# Minibinder mutations against a PRC-barrel domain

The target is a PRC-barrel domain-containing protein from Eubacteriales.

Target sequence: MTCDVHLTRVLGLPAVLRGRSQGHVERAVLENDGHALRGLIVRRGFGGAKWVSRDSIALLGDVSVILRACPTHLPRKTDFRLRTVKDTRGLTLGCVTDVLISADNLLVSELEVSLGLIDDFRDGRRRIRHFSASPDGDVLVPEGEILLEGRETQ

Starting binder: NEEEKEEELKDVLYDLDFLYKQFSEKKGSKKALLRQFRRIQRKVKKMGFSEEQIKKINERISSYEKAIQ

Co-folded model of the target and the binder:
């Protein structure tokens, strides 16, 4: 049975190695194509941030992240983030608010997207499965992945 | 080898003890703890442990489940 993990719910969880906390998850970092977890940035108290690669994650758990190995030094360029959702013409549709990861293989299964506060309140946030990511963090969705009923021209 | 597997067993038990400590310190819900216990049980079936070692893991989880009733 495949289990999806919400990356926003991983934030703040302890990263645990052999029963000992290695710090708490400060941020999750995706691969630059936006389709897999690359690793986690973990911080221990007032110390510097450390890196947990995807290969060092034994379980993205509900109470803790279980590690296979000690965190390492941060790699360079961990600032990639999925941010803005756009249609095929470049029109901004909304923003990424969460990322769902399959616990079995740490691949992105869905993105949670907000089309705006009023839309969120009325219809809830949207889930998308098919997208591509630009180097700037723009999420490009194919026609029909997000239905925009009553969308105004321009 | 058997010694390496025994060390892996200890690691799993230590992780379980940490999870229970998190709950006892009110850093997680009962539902979340129980769900993570189930996920650990599924994972350990794939880690090559003996039946006796899996029994030890399940017994530790069961004792914690009883404690959170």
């Amino acid at each position: 049975m495949t289990c999806d993990v919400h990356l926003t719910r991983v934030l703040g969880l302890p990263a645990v190695l052999r029963g000992r906390s290695q710090g708490h998850v400060e941020r999750a970092v995706l691969e630059n194509d936006g389709h897999a977890l690359r690793g986690l940035i973990v911080r221990r108290g007032f110390g510097g941030a450390k890196w947990v690669s995807r290969d060092s994650i034994a379980l993205l758990g509900d109470v803790s992240v279980i590690l296979r190995a000690c965190p390492t030094h941060l790699p360079r360029k961990t600032d990639f983030r999925l941010r803005t959702v756009k249609d095929t013409r470049g029109l901004t549709l909304g923003c990424v608010t969460d990322v769902l990861i399959s616990a079995d293989n740490l691949l992105v299964s869905e993105l949670e997207v907000s089309l705006g506060l009023i839309d969120d309140f009325r219809d809830g946030r949207r889930r998308i499965r098919h997208f591509s990511a630009s180097p700037d963090g723009d999420v490009l969705v194919p026609e029909g992945e997000i239905l925009l009923e009553g969308r105004e021209t321009q | 080898n058997e010694e390496e597997k025994e060390e892996e067993l200890k690691d799993v038990l230590y992780d379980l003890d940490f999870l229970y400590k998190q709950f006892s310190e009110k850093k997680g819900s009962k539902k979340a703890l129980l769900r993570q216990f189930r996920r650990i049980q599924r994972k350990v079936k794939k880690m090559g442990f003996s039946e006796e070692q899996i029994k030890k893991i399940n017994e530790r989880i069961s004792s914690y489940e009883k404690a959170i009733q």

All structures and binding outcomes here are computed predictions, not measurements.

## Candidate 1

Problem: Is the binder variant E6D/R39K/R42K a predicted downgrade from the starting design?

Solution: No, an upgrade, and it becomes the current lead. On helix 2, K39 keeps the arginine's salt bridge to target D62 and rests against target L59, giving up contact with target C3 and a hydrogen bond to the target's L60 backbone. Binder positions 6 and 42 make no lasting contact before or after. No single mutation can be credited.

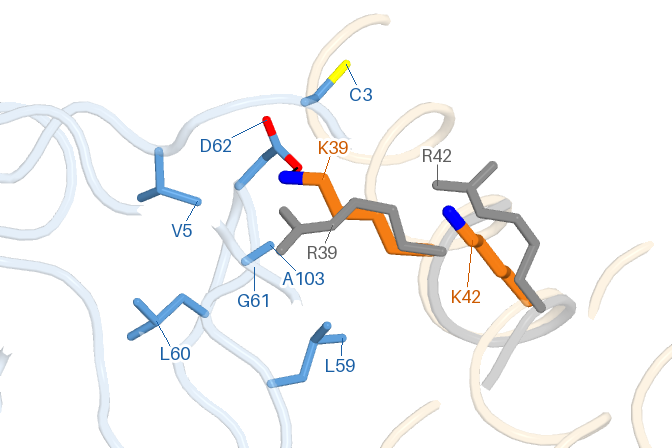
R39K and R42K near target L59, L60 and D62, with old side chains gray, new ones orange and target residues blue. The close-ups each come from a single predicted structure, whose polar contacts are dashed; the text goes by what most predictions agree on, which may be fewer bonds.

## Candidate 2

Problem: Does L19P strengthen the binder's predicted hold on the target?

Solution: No, it weakens. L19 on helix 1 lies against target V63, which proline only grazes. Binder D15 also loses its hydrogen bonds to the target backbone, suggesting that proline distorts the helix.

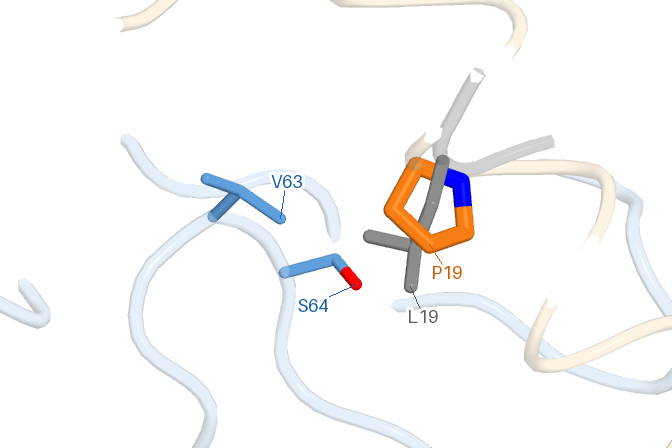
L19P with target V63 and S64.

## Candidate 3

Problem: How would binding shift with K39T?

Solution: It is predicted to weaken sharply. Threonine still meets target L59 but cannot form the salt bridge to target D62, so a long, positive side chain probably matters here.

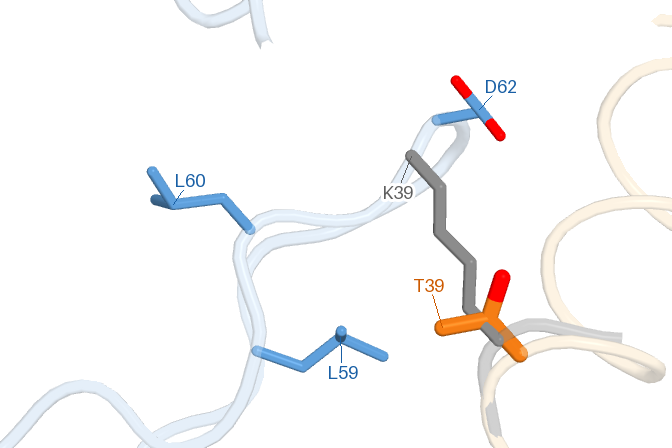
K39T with target L59, L60 and D62.

## Candidate 4

Problem: Should I prioritize making D11E/Q36L?

Solution: No, predicted binding falls steeply. The binder adopts a different pose, losing the salt bridge from D11 on helix 1 to target R18, and the hydrogen bonds from Q36 on helix 2 to the target's D62–S64 backbone and S64 side chain. Leucine's side chain cannot make such bonds, although either mutation could be responsible.

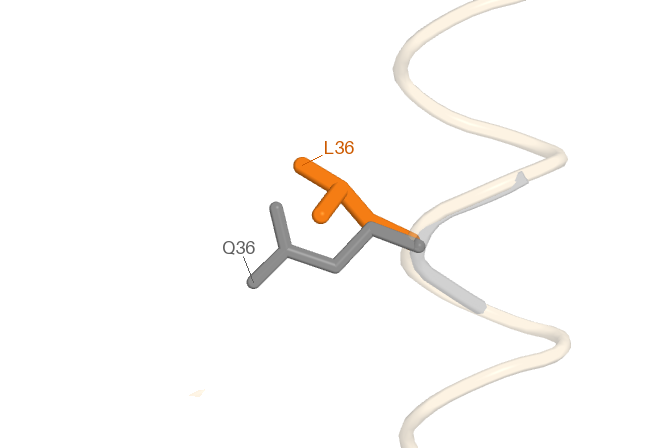
Q36L with the two binders overlaid and no target residue drawn.

## Candidate 5

Problem: Should K27L count as a downgrade from the current lead?

Solution: Yes, a large predicted one, with no reliable bound arrangement. K27, in the binder's loop, only brushes target V63, so its contacts do not explain the loss.

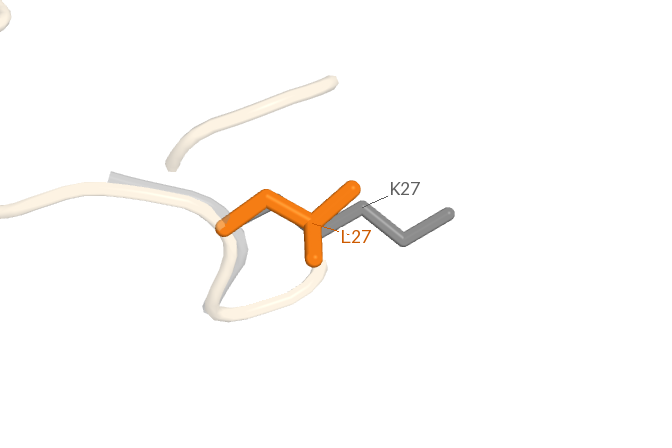
K27L overlaid on the lead's pose, with no target residue drawn.

## Candidate 6

Problem: Does Y14A tighten the binder's hold?

Solution: Yes, predicted binding strengthens, making this the current lead. Y14 on helix 1 leans on target R18, whereas alanine hardly reaches target R18 and G19. The ring seems dispensable, but the contacts do not show why removing it helps.

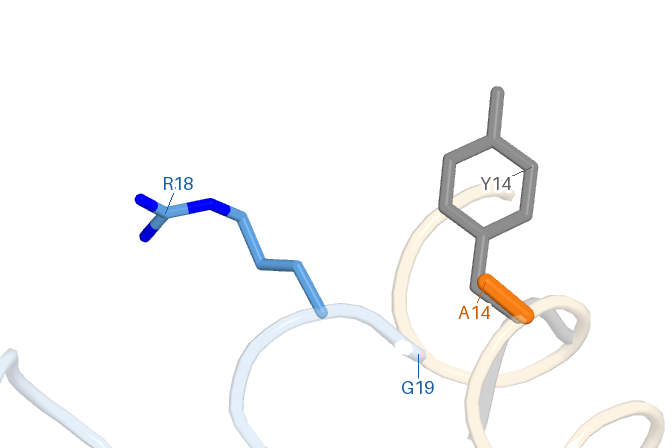
Y14A with target R18 and G19.

## Candidate 7

Problem: What would D15E/K27E/Q36A do to binding?

Solution: It is expected to weaken greatly, and no dependable pose emerges. In the lead, D15 on helix 1 hydrogen-bonds to the target's G19 backbone and touches target I66. Alanine removes the hydrogen-bonding side chain of binder Q36, and K27E reverses a loop charge. Any of them could contribute.

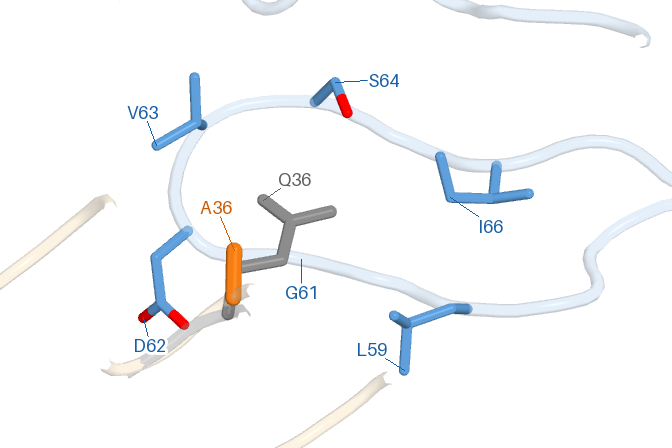
Q36A overlaid on the lead's pose, with target L59, G61–S64 and I66.

## Candidate 8

Problem: Does G28A/K43L deserve priority?

Solution: Yes, predicted binding rises, and it becomes the current lead. A28 in the binder's loop gains a nonpolar contact with target V63 that glycine lacks. On helix 2, K43 rests on target A58, while leucine only skims target A58 and L59. Binder Q36 also gains contact with target L59. The added packing may help, but neither mutation is tested alone.

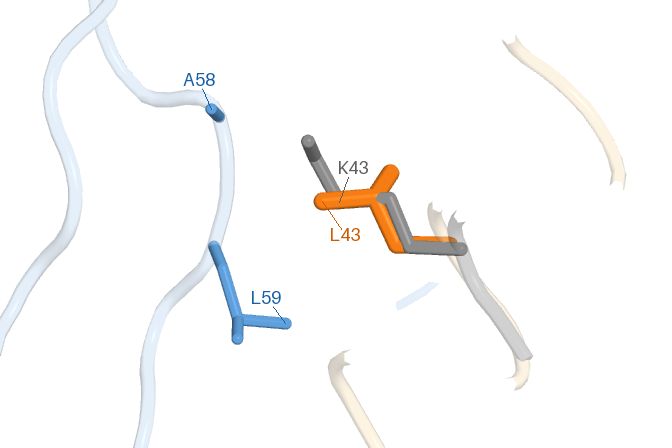
K43L with target A58 and L59.

## Candidate 9

Problem: Is D15E/R35A/I40V a step down from the current lead?

Solution: Yes, a large predicted downgrade. All three positions disengage: D15 loses target G19 and I66, while on helix 2, R35 loses its salt bridge to target D62 and I40 its contact with target I66. Their separate effects are unknown.

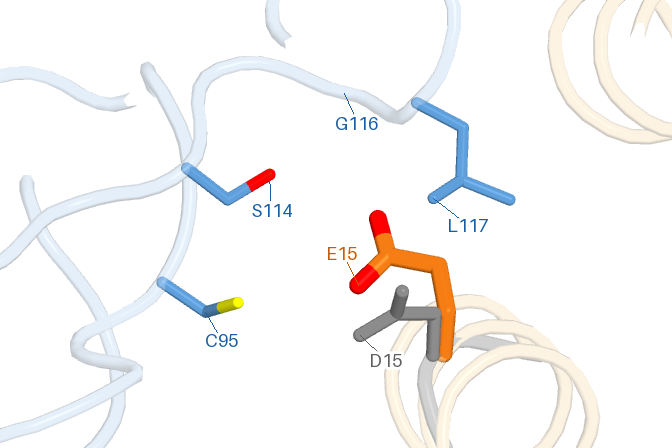
D15E with the lead overlaid on the candidate's pose, showing target C95, S114, G116 and L117.

## Candidate 10

Problem: Does F18Y strengthen binding?

Solution: No, predicted binding stays roughly level, so the lead stands. Either ring on helix 1 covers target P14, V16, G19 and S21. This largely nonpolar patch apparently tolerates the hydroxyl without benefiting from it.

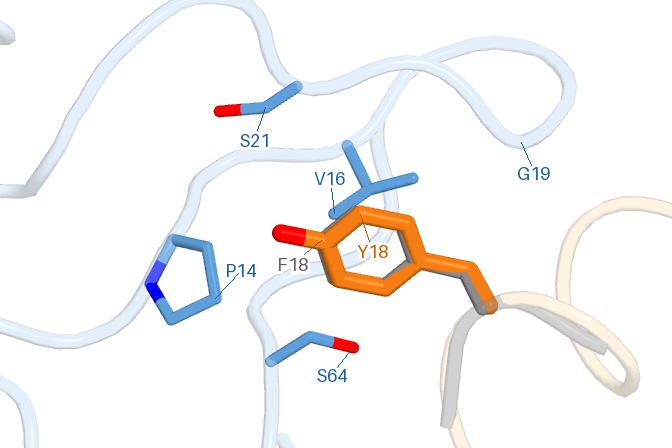
F18Y with target P14, V16, G19, S21 and S64.

## Candidate 11

Problem: How would binding respond to A28G/A32K/Q36E?

Solution: It would probably not shift in the model, and the lead is unchanged. Binder G28 loses target V63, while K32 on helix 2 reaches it and keeps alanine's contact with target D62. Binder E36 retains glutamine's hydrogen bonds despite sitting near the like charge of target D62. Preserving that network may explain the tolerance, and the new lysine may offset the repulsion.

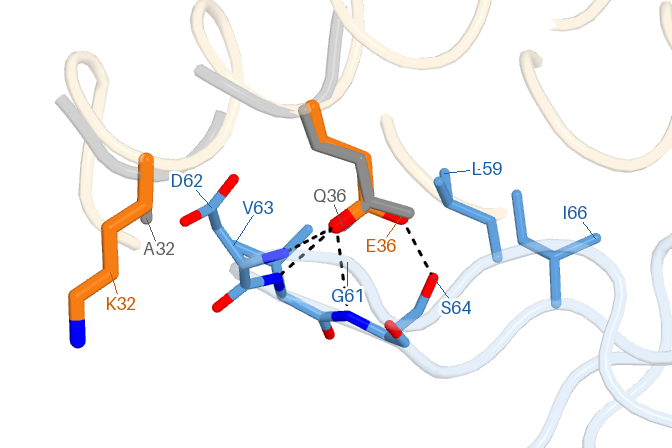
Q36E and A32K with target L59, G61–S64 and I66.

## Candidate 12

Problem: Should R35E go to the front of the queue?

Solution: There is no particular reason, as predicted binding is about the same. A salt bridge to target D62 gives way to neighboring negative charges, seemingly at little cost. Of the binder's two bridges to that residue, the one from K39 appears to matter more.

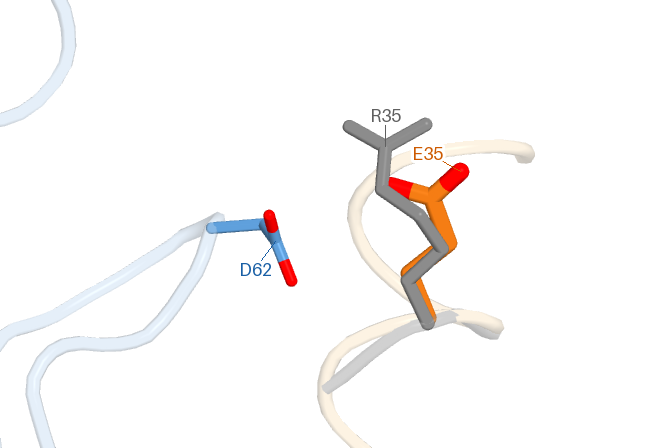
R35E with target D62.

## Candidate 13

Problem: Is L19A a downgrade?

Solution: No, the prediction is essentially a lateral move, and the lead stays. Alanine still touches target V63, now joined by binder L33, and binder K39 gains a hydrogen bond to the target's L60 backbone. Since alanine favors helices, the earlier proline result probably reflects backbone disruption more than lost bulk.

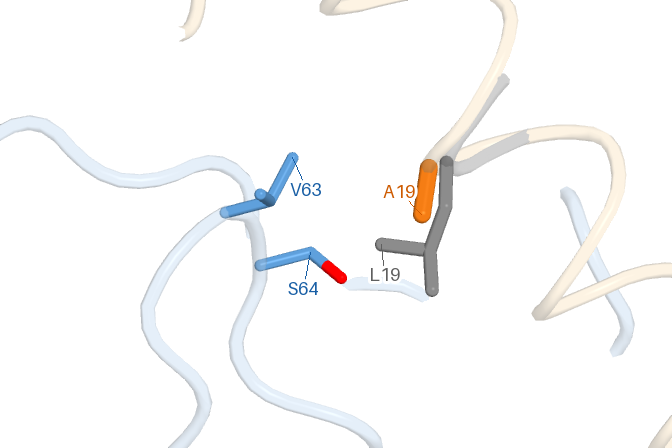
L19A with target V63 and S64.

## Candidate 14

Problem: Does A14S/L19A improve the binder's grip?

Solution: No, predicted binding stays about where it is. Like alanine, binder S14 scarcely meets target R18 and G19, and binder A19 again touches target V63. Either small side chain seems acceptable at position 14.

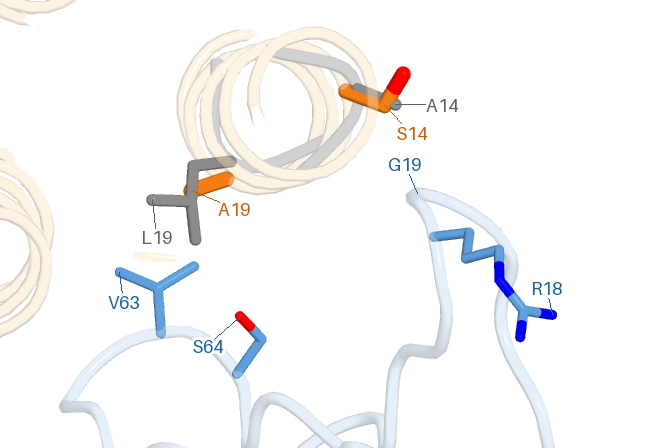
L19A and A14S with target R18, G19, V63 and S64.

## Candidate 15

Problem: Which way would L19A/Q36H move binding?

Solution: Little shift is predicted, so the lead holds. Binder H36 keeps the hydrogen bonds to the target's D62 and V63 backbone, but rests against target S64 without bonding to it. Binder A19 retains target V63. Part of the network apparently suffices in this setting.

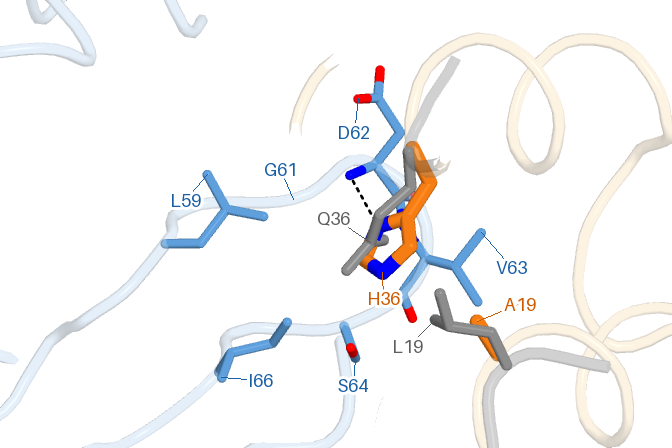
Q36H and L19A with target L59, G61–S64 and I66.

## Candidate 16

Problem: Should I prioritize A28T/Q36R?

Solution: No, predicted binding drops heavily, with no trustworthy pose. Arginine can hydrogen-bond but may be too long for the space glutamine fills against the target's G61–S64 loop. Branched threonine could also crowd target V63, so the cause is unresolved.

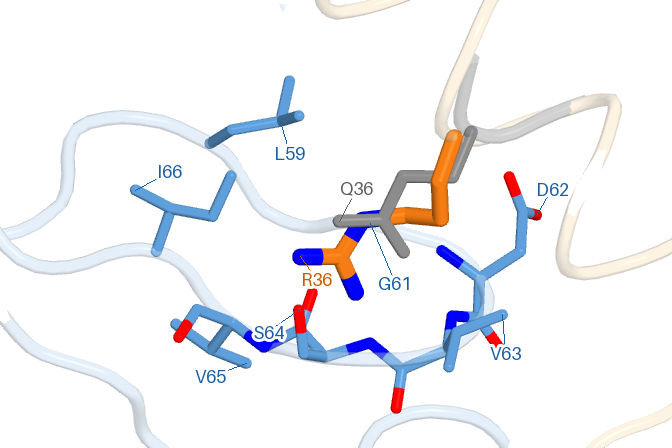
Q36R overlaid on the lead's pose, with target L59 and G61–I66.

## Candidate 17

Problem: Would D15E/L19Y/L43Q be a downgrade?

Solution: Yes, a large one in the prediction, with no convincing placement on the target. Longer glutamate may misplace the hydrogen bond to target G19, tyrosine may crowd target V63, and glutamine adds polarity near target A58 and L59. Every candidate with D15E fares much worse, but it never appears alone.

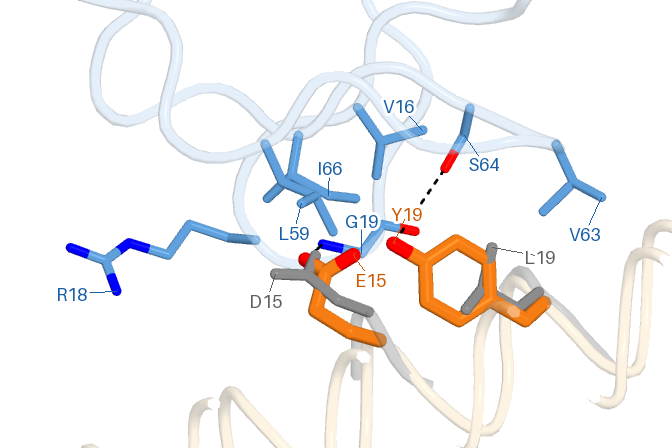
D15E and L19Y with target V16, R18, G19, V63 and I66.

## What the predictions favor

The best design is candidate 8, which carries E6D/Y14A/G28A/R39K/R42K/K43L. It has a confidently modelled interface and is predicted to bind far better than the start.

Final binder: NEEEKDEELKDVLADLDFLYKQFSEKKASKKALLRQFRKIQKLVKKMGFSEEQIKKINERISSYEKAIQ

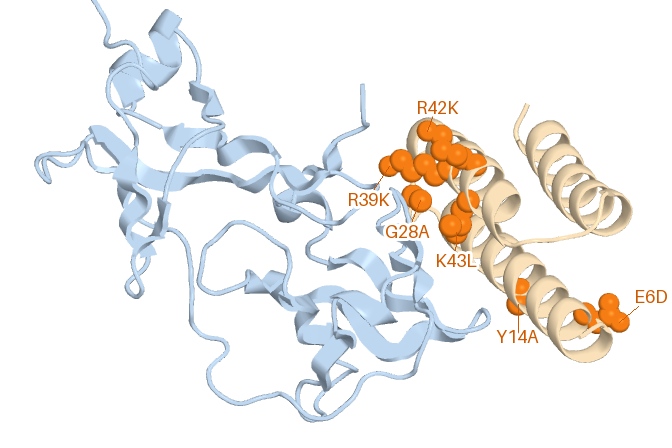
The final complex, with the target pale blue, the binder pale orange and side chains that differ from the start as orange spheres.

At the target's G61–S64 loop, the predictions favor a medium-sized hydrogen-bonding side chain at binder position 36. Glutamine serves, and candidates with glutamate or histidine keep pace. Binder position 39 should offer a long, positive side chain to target D62, whereas the charge at 35 matters little. Target V63 takes nonpolar contacts from leucine or alanine at binder 19 and from binder A28.

Elsewhere, the favored binder has an aromatic ring at 18 over target P14 and V16, and a small residue at 14. It keeps D11 paired with target R18, D15 bonded to the target's G19 backbone and I40 against target I66, although none of those three is tested alone.

The predictions argue against the binder mutations L19P, K27L and K39T. D15E, and leucine, alanine or arginine at 36, also call for caution, though that evidence comes only from combined mutations.